# Substitutions in a minibinder against an ArsR family regulator

The target is a bacterial ArsR family transcriptional regulator.

Target sequence: MMSHEGELYRQHVRLSLLRCLVKAADYSLNDSILCDMLRAVRFSVTRDQVRGELYWLAEQGLLRIETYDTITVAVLTERGQDVAIGTASHPGIKRPSAR

Starting binder sequence: SIRRLRRFARNFIHAITEGIALSDETFREIKRFVISSLRRRYGGRNSPAYDLIRELEEIEDDYDDPENRERMARVMERTLEILTA

Predicted starting complex, target first:
Amino acid sequence: MMSHEGELYRQHVRLSLLRCLVKAADYSLNDSILCDMLRAVRFSVTRDQVRGELYWLAEQGLLRIETYDTITVAVLTERGQDVAIGTASHPGIKRPSAR
Amino acid sequence: SIRRLRRFARNFIHAITEGIALSDETFREIKRFVISSLRRRYGGRNSPAYDLIRELEEIEDDYDDPENRERMARVMERTLEILTA
């Protein structure tokens, strides 16, 4: 059974990934940049953990995955963009603050 | 593909514009992908990308050095220009 604190933390990581992606040109970034960006705002994540969350988000239809060699590229779908900015919600992702 | 090359160039410029401290691993991965993609599409000494590939090969994989970051950003901008010509 996953702890409540662990689930909330993962929900926060997921929102942060989507918010990084929505600000990027073409709504896409590779996993190494995303990991560097999350660490810059003080998330304690590894590249493997970031990749795992990206695959989970892809299973939810919020982004799609493209792979080149060892690089994983995430690209937001329209629904993923809506969740990132708060016009849609997803139970596994932290809700952005009002405004 | 051209889409992937354009994406990697734009992603690097985005990171620089946002002031993100990229790791050397990330810096090297992007550089190698762009070199490989330019060489595949624009191989040959008379290609429009010849000077870009040579400049990319000269840039050291040390992101902390502002000269390396700035040179890479300029090359990525020139790469985008070639892709839109």

All structures and outcomes here are computed predictions, and none has been tested experimentally.

## N11Q

Swap in N11Q and the design ends up a weaker predicted binder than the starting one. Asn11, on the binder's first helix, hydrogen bonds to the backbone of target Ser28 and rests against Leu29. The longer glutamine touches both but sends its hydrogen bonds to target Asn30. These contacts do not explain the loss.

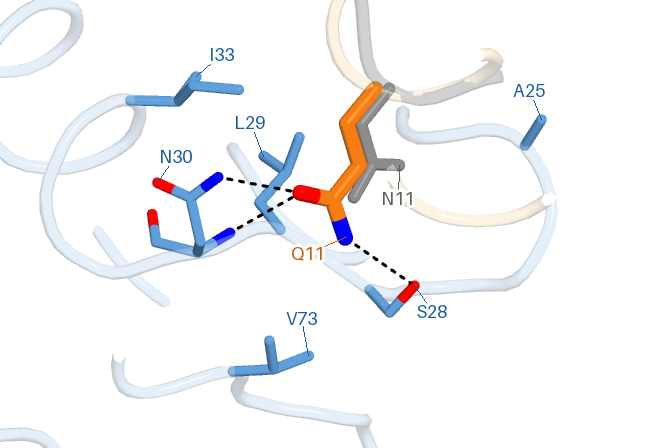
N11Q beside target Ser28, Leu29 and Asn30, with the old side chain in gray, the new one in orange and target residues in blue. Here and below, any dashes link polar atoms that lie close in one sampled model; a bond that most other predictions lack is treated as absent in the text.

## T26N

Taken on its own, T26N is predicted to disfavor binding strongly. Thr26, on the binder's second helix, lies against target Ser32 and Ile33 and hydrogen bonds to Asp36. The mutant cannot be placed reliably on the target. Asparagine can also form hydrogen bonds, so the missing ingredient may be threonine's compact pairing of a hydroxyl with a methyl group.

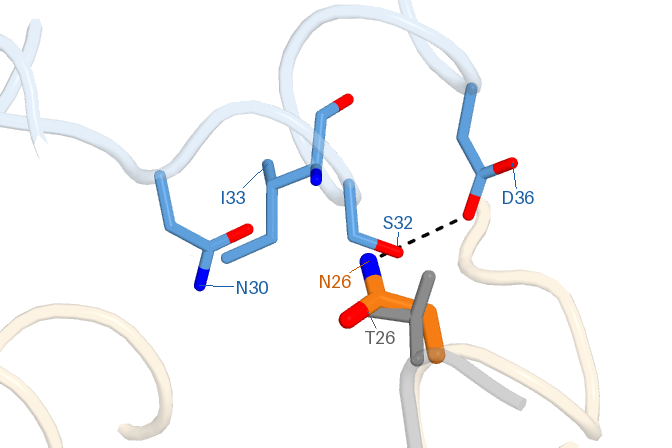
T26N with target Ser32, Ile33 and Asp36.

## E25F

The E25F mutant, set against the starting design, is a weaker predicted binder. Glu25 on the binder's second helix forms a salt bridge with target Arg47, which phenylalanine only grazes. The ring apparently finds too little packing to repay the lost charge pair.

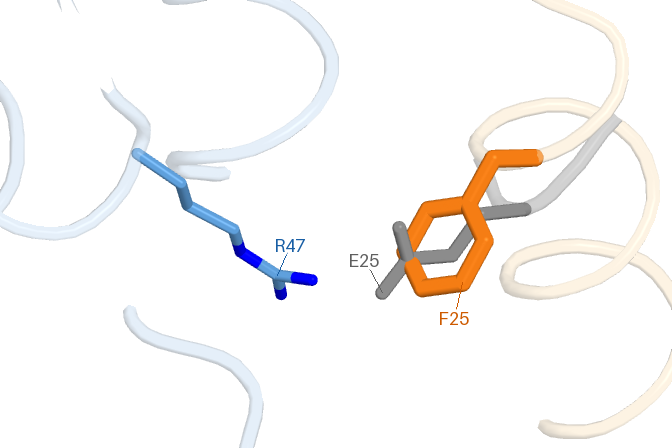
E25F next to target Arg47.

## L22W

For the L22W mutant, predicted binding is far weaker than that of the starting design. Leu22, in the loop between the binder's first two helices, nestles against target Ile33 and Asp36. With tryptophan there is no dependable bound arrangement, perhaps because the bulky rings do not fit the space that leucine occupies.

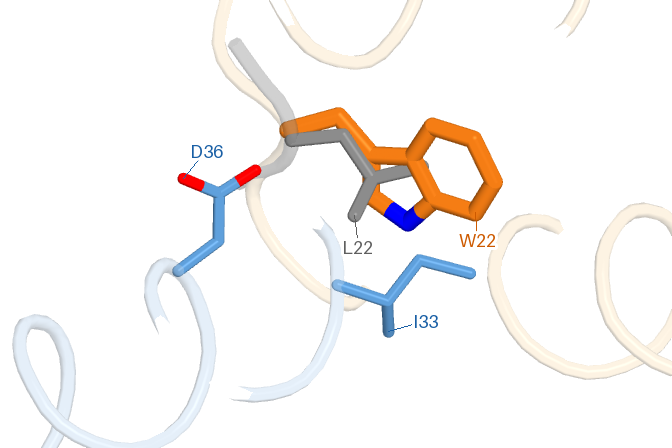
L22W with target Ile33 and Asp36.

## F8Y

Modeling suggests that, with F8Y, the binder loses affinity. Phe8 on its first helix contacts target Ile71 and Val73, while tyrosine keeps only Ile71. Binder Glu29 also lets go of target Ser32 and Ile71, although binder Arg40 gains a hydrogen bond to target Tyr68. The added hydroxyl may make an already large side chain harder to accommodate.

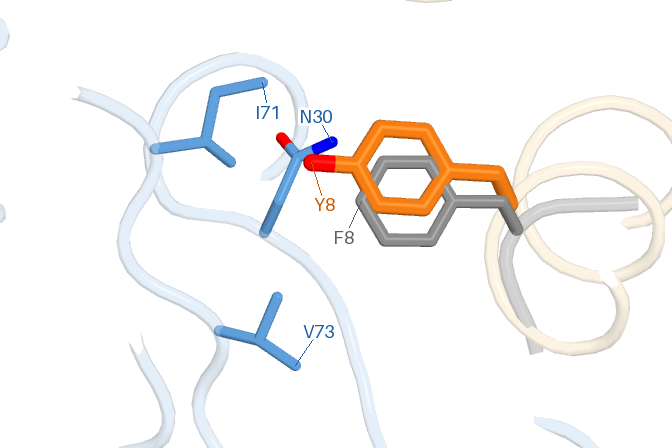
F8Y near target Asn30, Ile71 and Val73.

## R4L/L22N

Swap in R4L/L22N and the binder ends up much weaker in the prediction. Arg4 on its first helix only brushes target Tyr68, whereas binder Leu22 covers target Ile33 and Asp36. The mutant has no trustworthy placement. Putting a polar amide beside nonpolar Ile33 could be costly, but the two substitutions cannot be separated here.

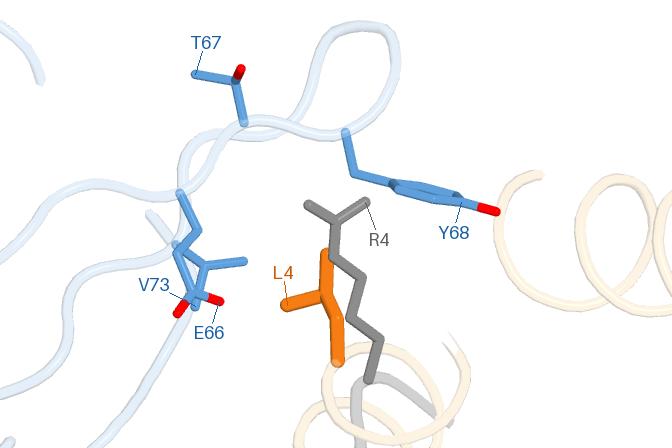
R4L near target Glu66, Thr67 and Tyr68.

## A21E/E25K

Taken as a pair, A21E/E25K appears to disfavor binding in the model. Binder loop position 21 hardly reaches target Asp36 as either alanine or glutamate. At binder position 25, the salt bridge with target Arg47 gives way to two neighboring positive charges. Repulsion is plausible, and E25F also points to the value of this bridge, though A21E may contribute.

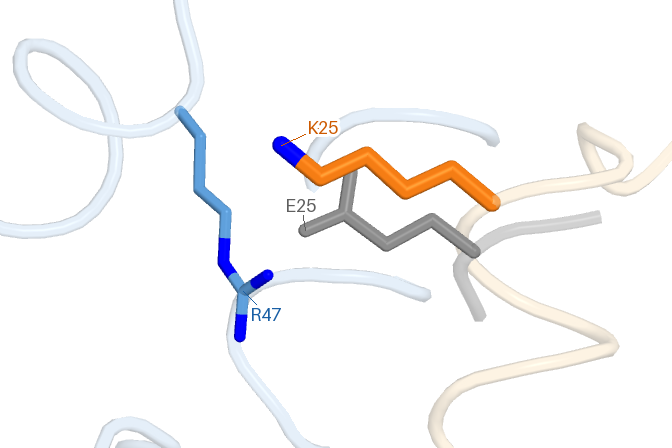
E25K next to target Arg47.

## T26M

The T26M mutant, set against the starting design, is a far weaker predicted binder, and no reliable complex emerges. Methionine cannot replace the hydrogen bond from binder Thr26 to target Asp36, and it may be too long to sit against Ser32 and Ile33. Together with T26N, this suggests that the site is particular about both shape and chemistry.

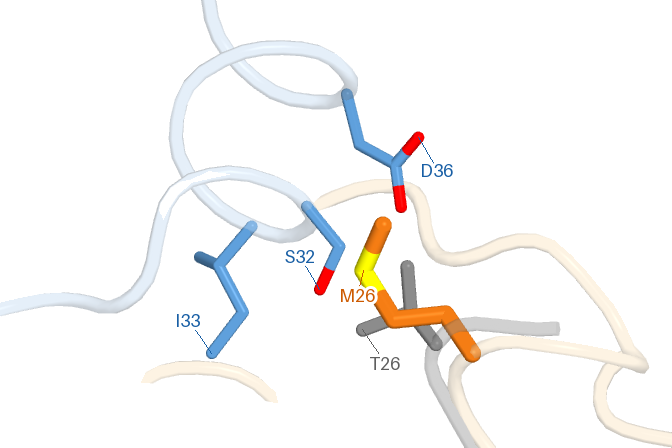
T26M laid onto the earlier design's pose, with target Ser32, Ile33 and Asp36.

## R7L/T26R

For R7L/T26R, computed binding is far weaker than that of the starting design, still the best design so far. Arg7 on the binder's first helix hydrogen bonds to target Ser28 and forms a salt bridge with Glu66, and a leucine side chain can do neither. Binder Thr26, meanwhile, becomes long and charged. The mutant's position on the target is uncertain, and either change could be responsible.

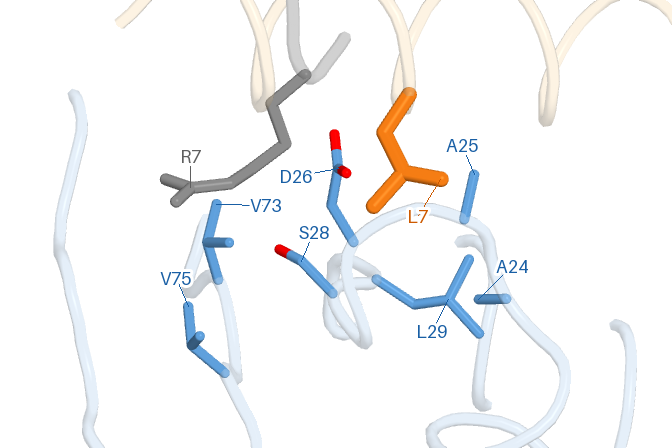
R7L near target Asp26, Ser28, Leu29 and Val73.

## N11Q/H14W

Modeling suggests that, with N11Q/H14W, the binder gains affinity. His14 on its first helix touches target Lys23 and Ala24. Tryptophan keeps both, extends to Leu29 and Met37, and hydrogen bonds to the Lys23 backbone. Binder Gln11 stays against target Leu29 and hydrogen bonds to Ser28 and Asn30, while binder Arg7 loses its own bond to Ser28.

Because N11Q alone is unfavorable, tryptophan makes the difference, probably by covering more nonpolar surface. Whether glutamine helps once tryptophan is present remains untested. Both substitutions are carried forward.

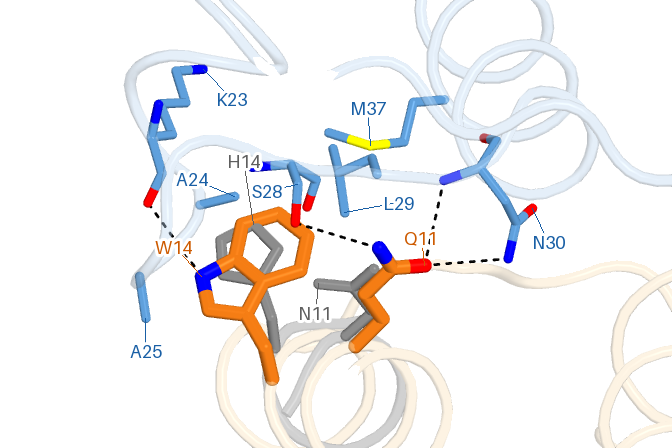
N11Q/H14W with target Lys23, Ala24, Ser28, Leu29, Asn30 and Met37.

## F33I

Swap in F33I and the binder ends up with stronger predicted binding than the best design so far. Phe33 on its second helix lies against target Tyr68 and Ile71, while isoleucine meets Tyr68 and Asp69. On the binder's first helix, Arg4 gains a hydrogen bond to the backbone of target Thr67, and binder Leu5 reaches target Tyr68. A smaller side chain may let both helices settle differently around that tyrosine. F33I is kept.

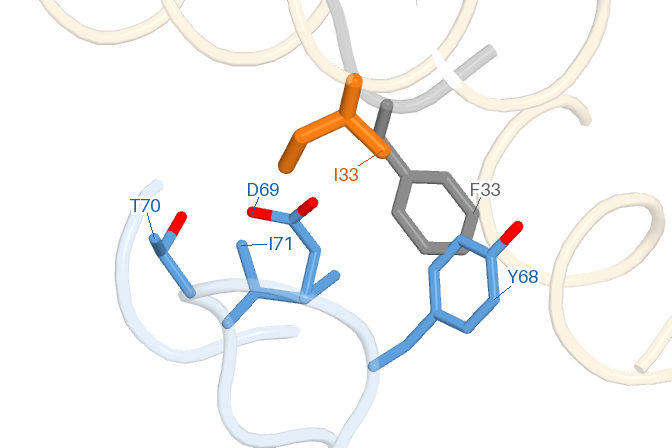
F33I with target Tyr68, Asp69, Thr70 and Ile71.

## R4F/F8E

Taken as a pair, R4F/F8E appears neutral for predicted binding. Binder Phe4 lies against target Glu66 and Tyr68 but lacks arginine's salt bridge to Glu66 and hydrogen bond to the Thr67 backbone. Binder Glu8 preserves the contact with target Ile71 and adds a hydrogen bond to Asn30. Gains and losses may cancel, so neither substitution is necessarily neutral alone. The pair is not adopted.

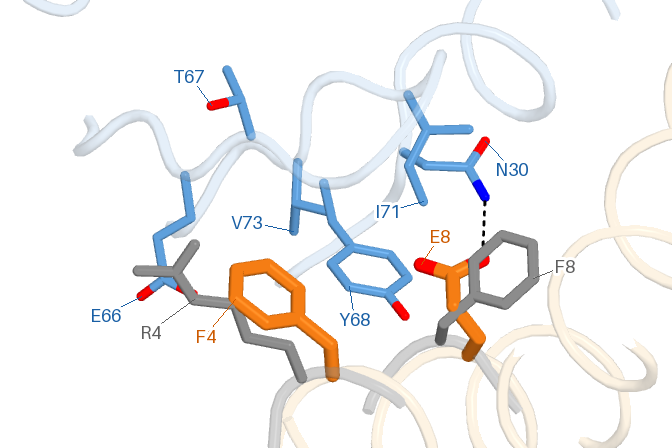
R4F/F8E with target Asn30, Glu66, Thr67, Tyr68 and Ile71.

## S1V/E29D

The S1V/E29D mutant, set against the best design so far, is a weaker predicted binder. The binder's terminal Ser1 only skims target Tyr68, and valine makes no lasting contact. Glu29 on the binder's second helix hydrogen bonds to target Ser32 and Thr70 and pairs with Arg47, but aspartate retains only the salt bridge. Its shorter reach may matter, although an effect of S1V cannot be excluded.

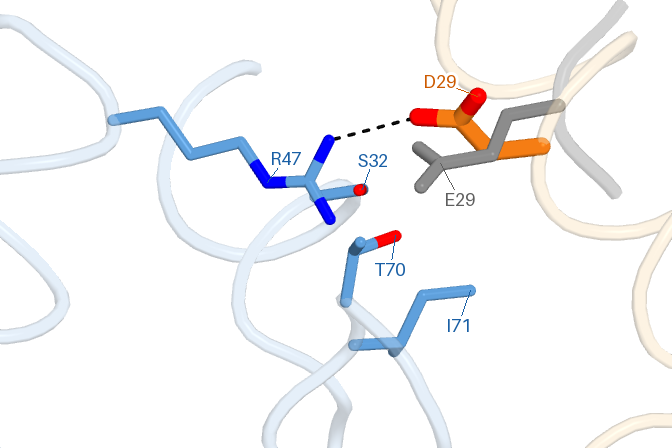
E29D with target Ser32, Arg47 and Thr70.

## S1Y/W14I

For S1Y/W14I, predicted binding is far weaker than that of the best design so far. Binder Tyr1 finds no stable partner. Binder Ile14 gives up tryptophan's spread over target Lys23, Ala24, Leu29 and Met37 and merely grazes Ala25, while binder Gln11 loses its hydrogen bond to the backbone of target Asn30. The result fits a need for a broad ring at position 14, though this pair does not isolate it.

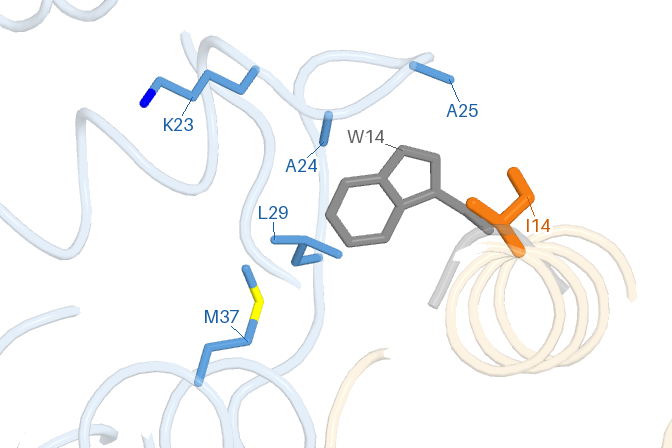
W14I with target Lys23, Ala24, Ala25, Leu29 and Met37.

## A15P

Modeling suggests that, with A15P, the binder loses affinity. Both alanine and proline touch target Ile33, so the contacts offer no explanation. Proline lacks a backbone amide hydrogen and restricts backbone geometry, and it may therefore strain the binder's first helix right beside Trp14.

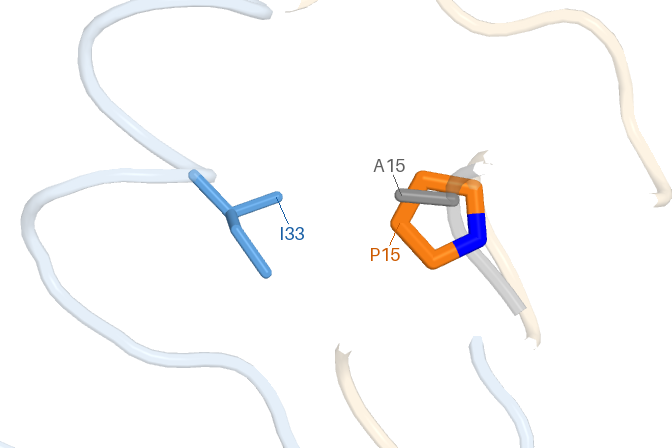
A15P next to target Ile33.

## F8L

Swap in F8L and the design ends up a stronger predicted binder. In the best design so far, binder Phe8 contacts target Ile71, whereas leucine reaches both Ile71 and Tyr68. On the binder's second helix, Thr26 and Ile30 come into contact with target Ile33, and Thr26 adds a hydrogen bond to the backbone of target Ser32. Given the loss with the larger tyrosine, reduced bulk may allow a closer fit. F8L is carried forward.

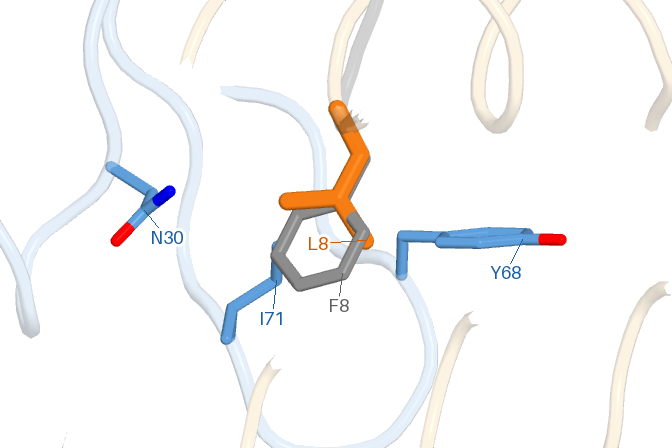
F8L with target Asn30, Tyr68 and Ile71.

## I33L

Taken on its own, I33L appears neutral for predicted binding. Binder Ile33 touches target Tyr68, Asp69 and Ile71, and leucine keeps the latter two. Binder Arg32 loses its polar links to target Asp69 and Thr70, while binder Glu29 picks up target Ile71. Either branched, nonpolar side chain seems to serve, and isoleucine stays.

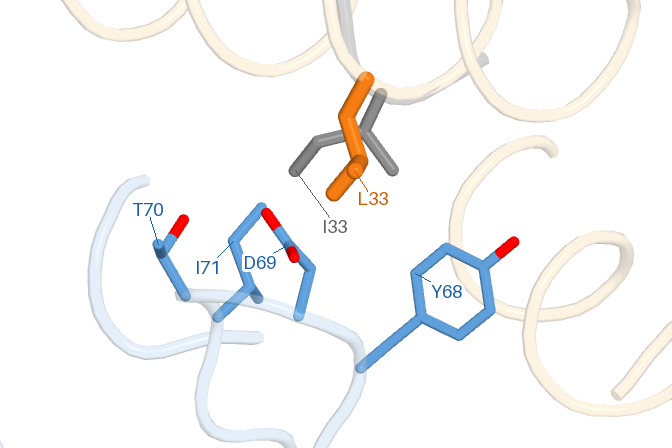
I33L with target Tyr68, Asp69, Thr70 and Ile71.

## R6K/T79S

The R6K/T79S mutant, set against the best design so far, is predicted to be a roughly equivalent binder. Position 6 on the binder's first helix and position 79 on its fourth make no persistent target contact before or after. Little change is expected from conservative substitutions outside the interface, and these are not kept.

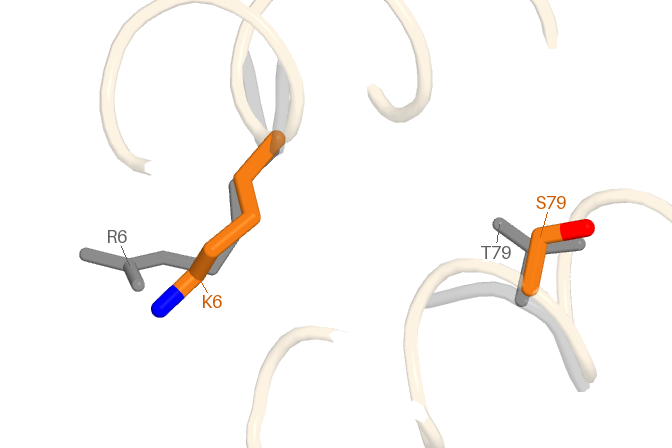
R6K/T79S, with no target residue close enough to be drawn.

## The final design: F8L/N11Q/H14W/F33I

The best design overall carries F8L/N11Q/H14W/F33I. It is predicted to bind far better than the starting design, and its interface is modeled with confidence.

Final binder sequence: SIRRLRRLARQFIWAITEGIALSDETFREIKRIVISSLRRRYGGRNSPAYDLIRELEEIEDDYDDPENRERMARVMERTLEILTA

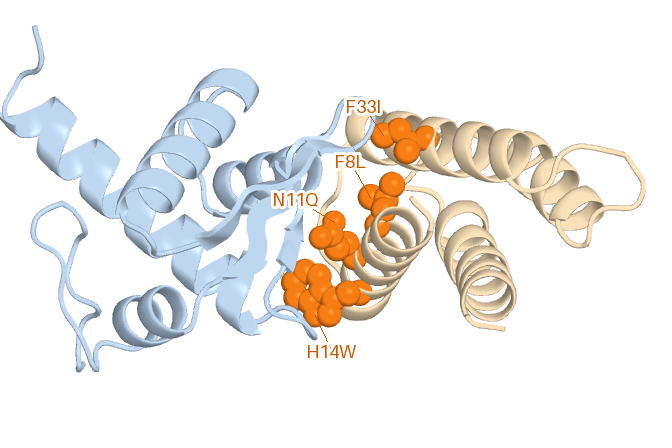
The whole final complex, with the target in pale blue, the binder in pale orange and the side chains changed by F8L/N11Q/H14W/F33I as orange spheres.

## What this target wants from a binder

The predictions favor an interface built from the binder's first two helices and the loop between them. On the first helix, they favor tryptophan at position 14, spanning target Lys23, Ala24, Leu29 and Met37. Binder Gln11 accompanies it with hydrogen bonds to target Ser28 and Asn30, but is unfavorable with histidine at 14.

Around target Tyr68 and Ile71, the predicted preference is for moderate size. Leucine at binder position 8 and isoleucine at 33 each improve on phenylalanine, and leucine serves about equally at 33. Beside target Ile33 and Asp36, the predictions favor retaining binder Leu22 for nonpolar packing and Thr26 for compact packing plus hydrogen bonding. Every mutant that alters either fares far worse.

Complementary charges complete the modeled interface. Glutamates at binder positions 25 and 29 suit the region around target Arg47, with Glu29 long enough to reach target Ser32 and Thr70 too. Binder arginines at 3, 4 and 7 pair with target Glu66, and those at 10 and 32 with target Asp26 and Asp69 respectively, although their individual worth is not established.

The predictions argue against removing or reversing the charge at binder position 25, putting tyrosine at 8, or introducing proline at 15. Paired substitutions also caution against shortening the acid at 29 or giving up the large ring at 14.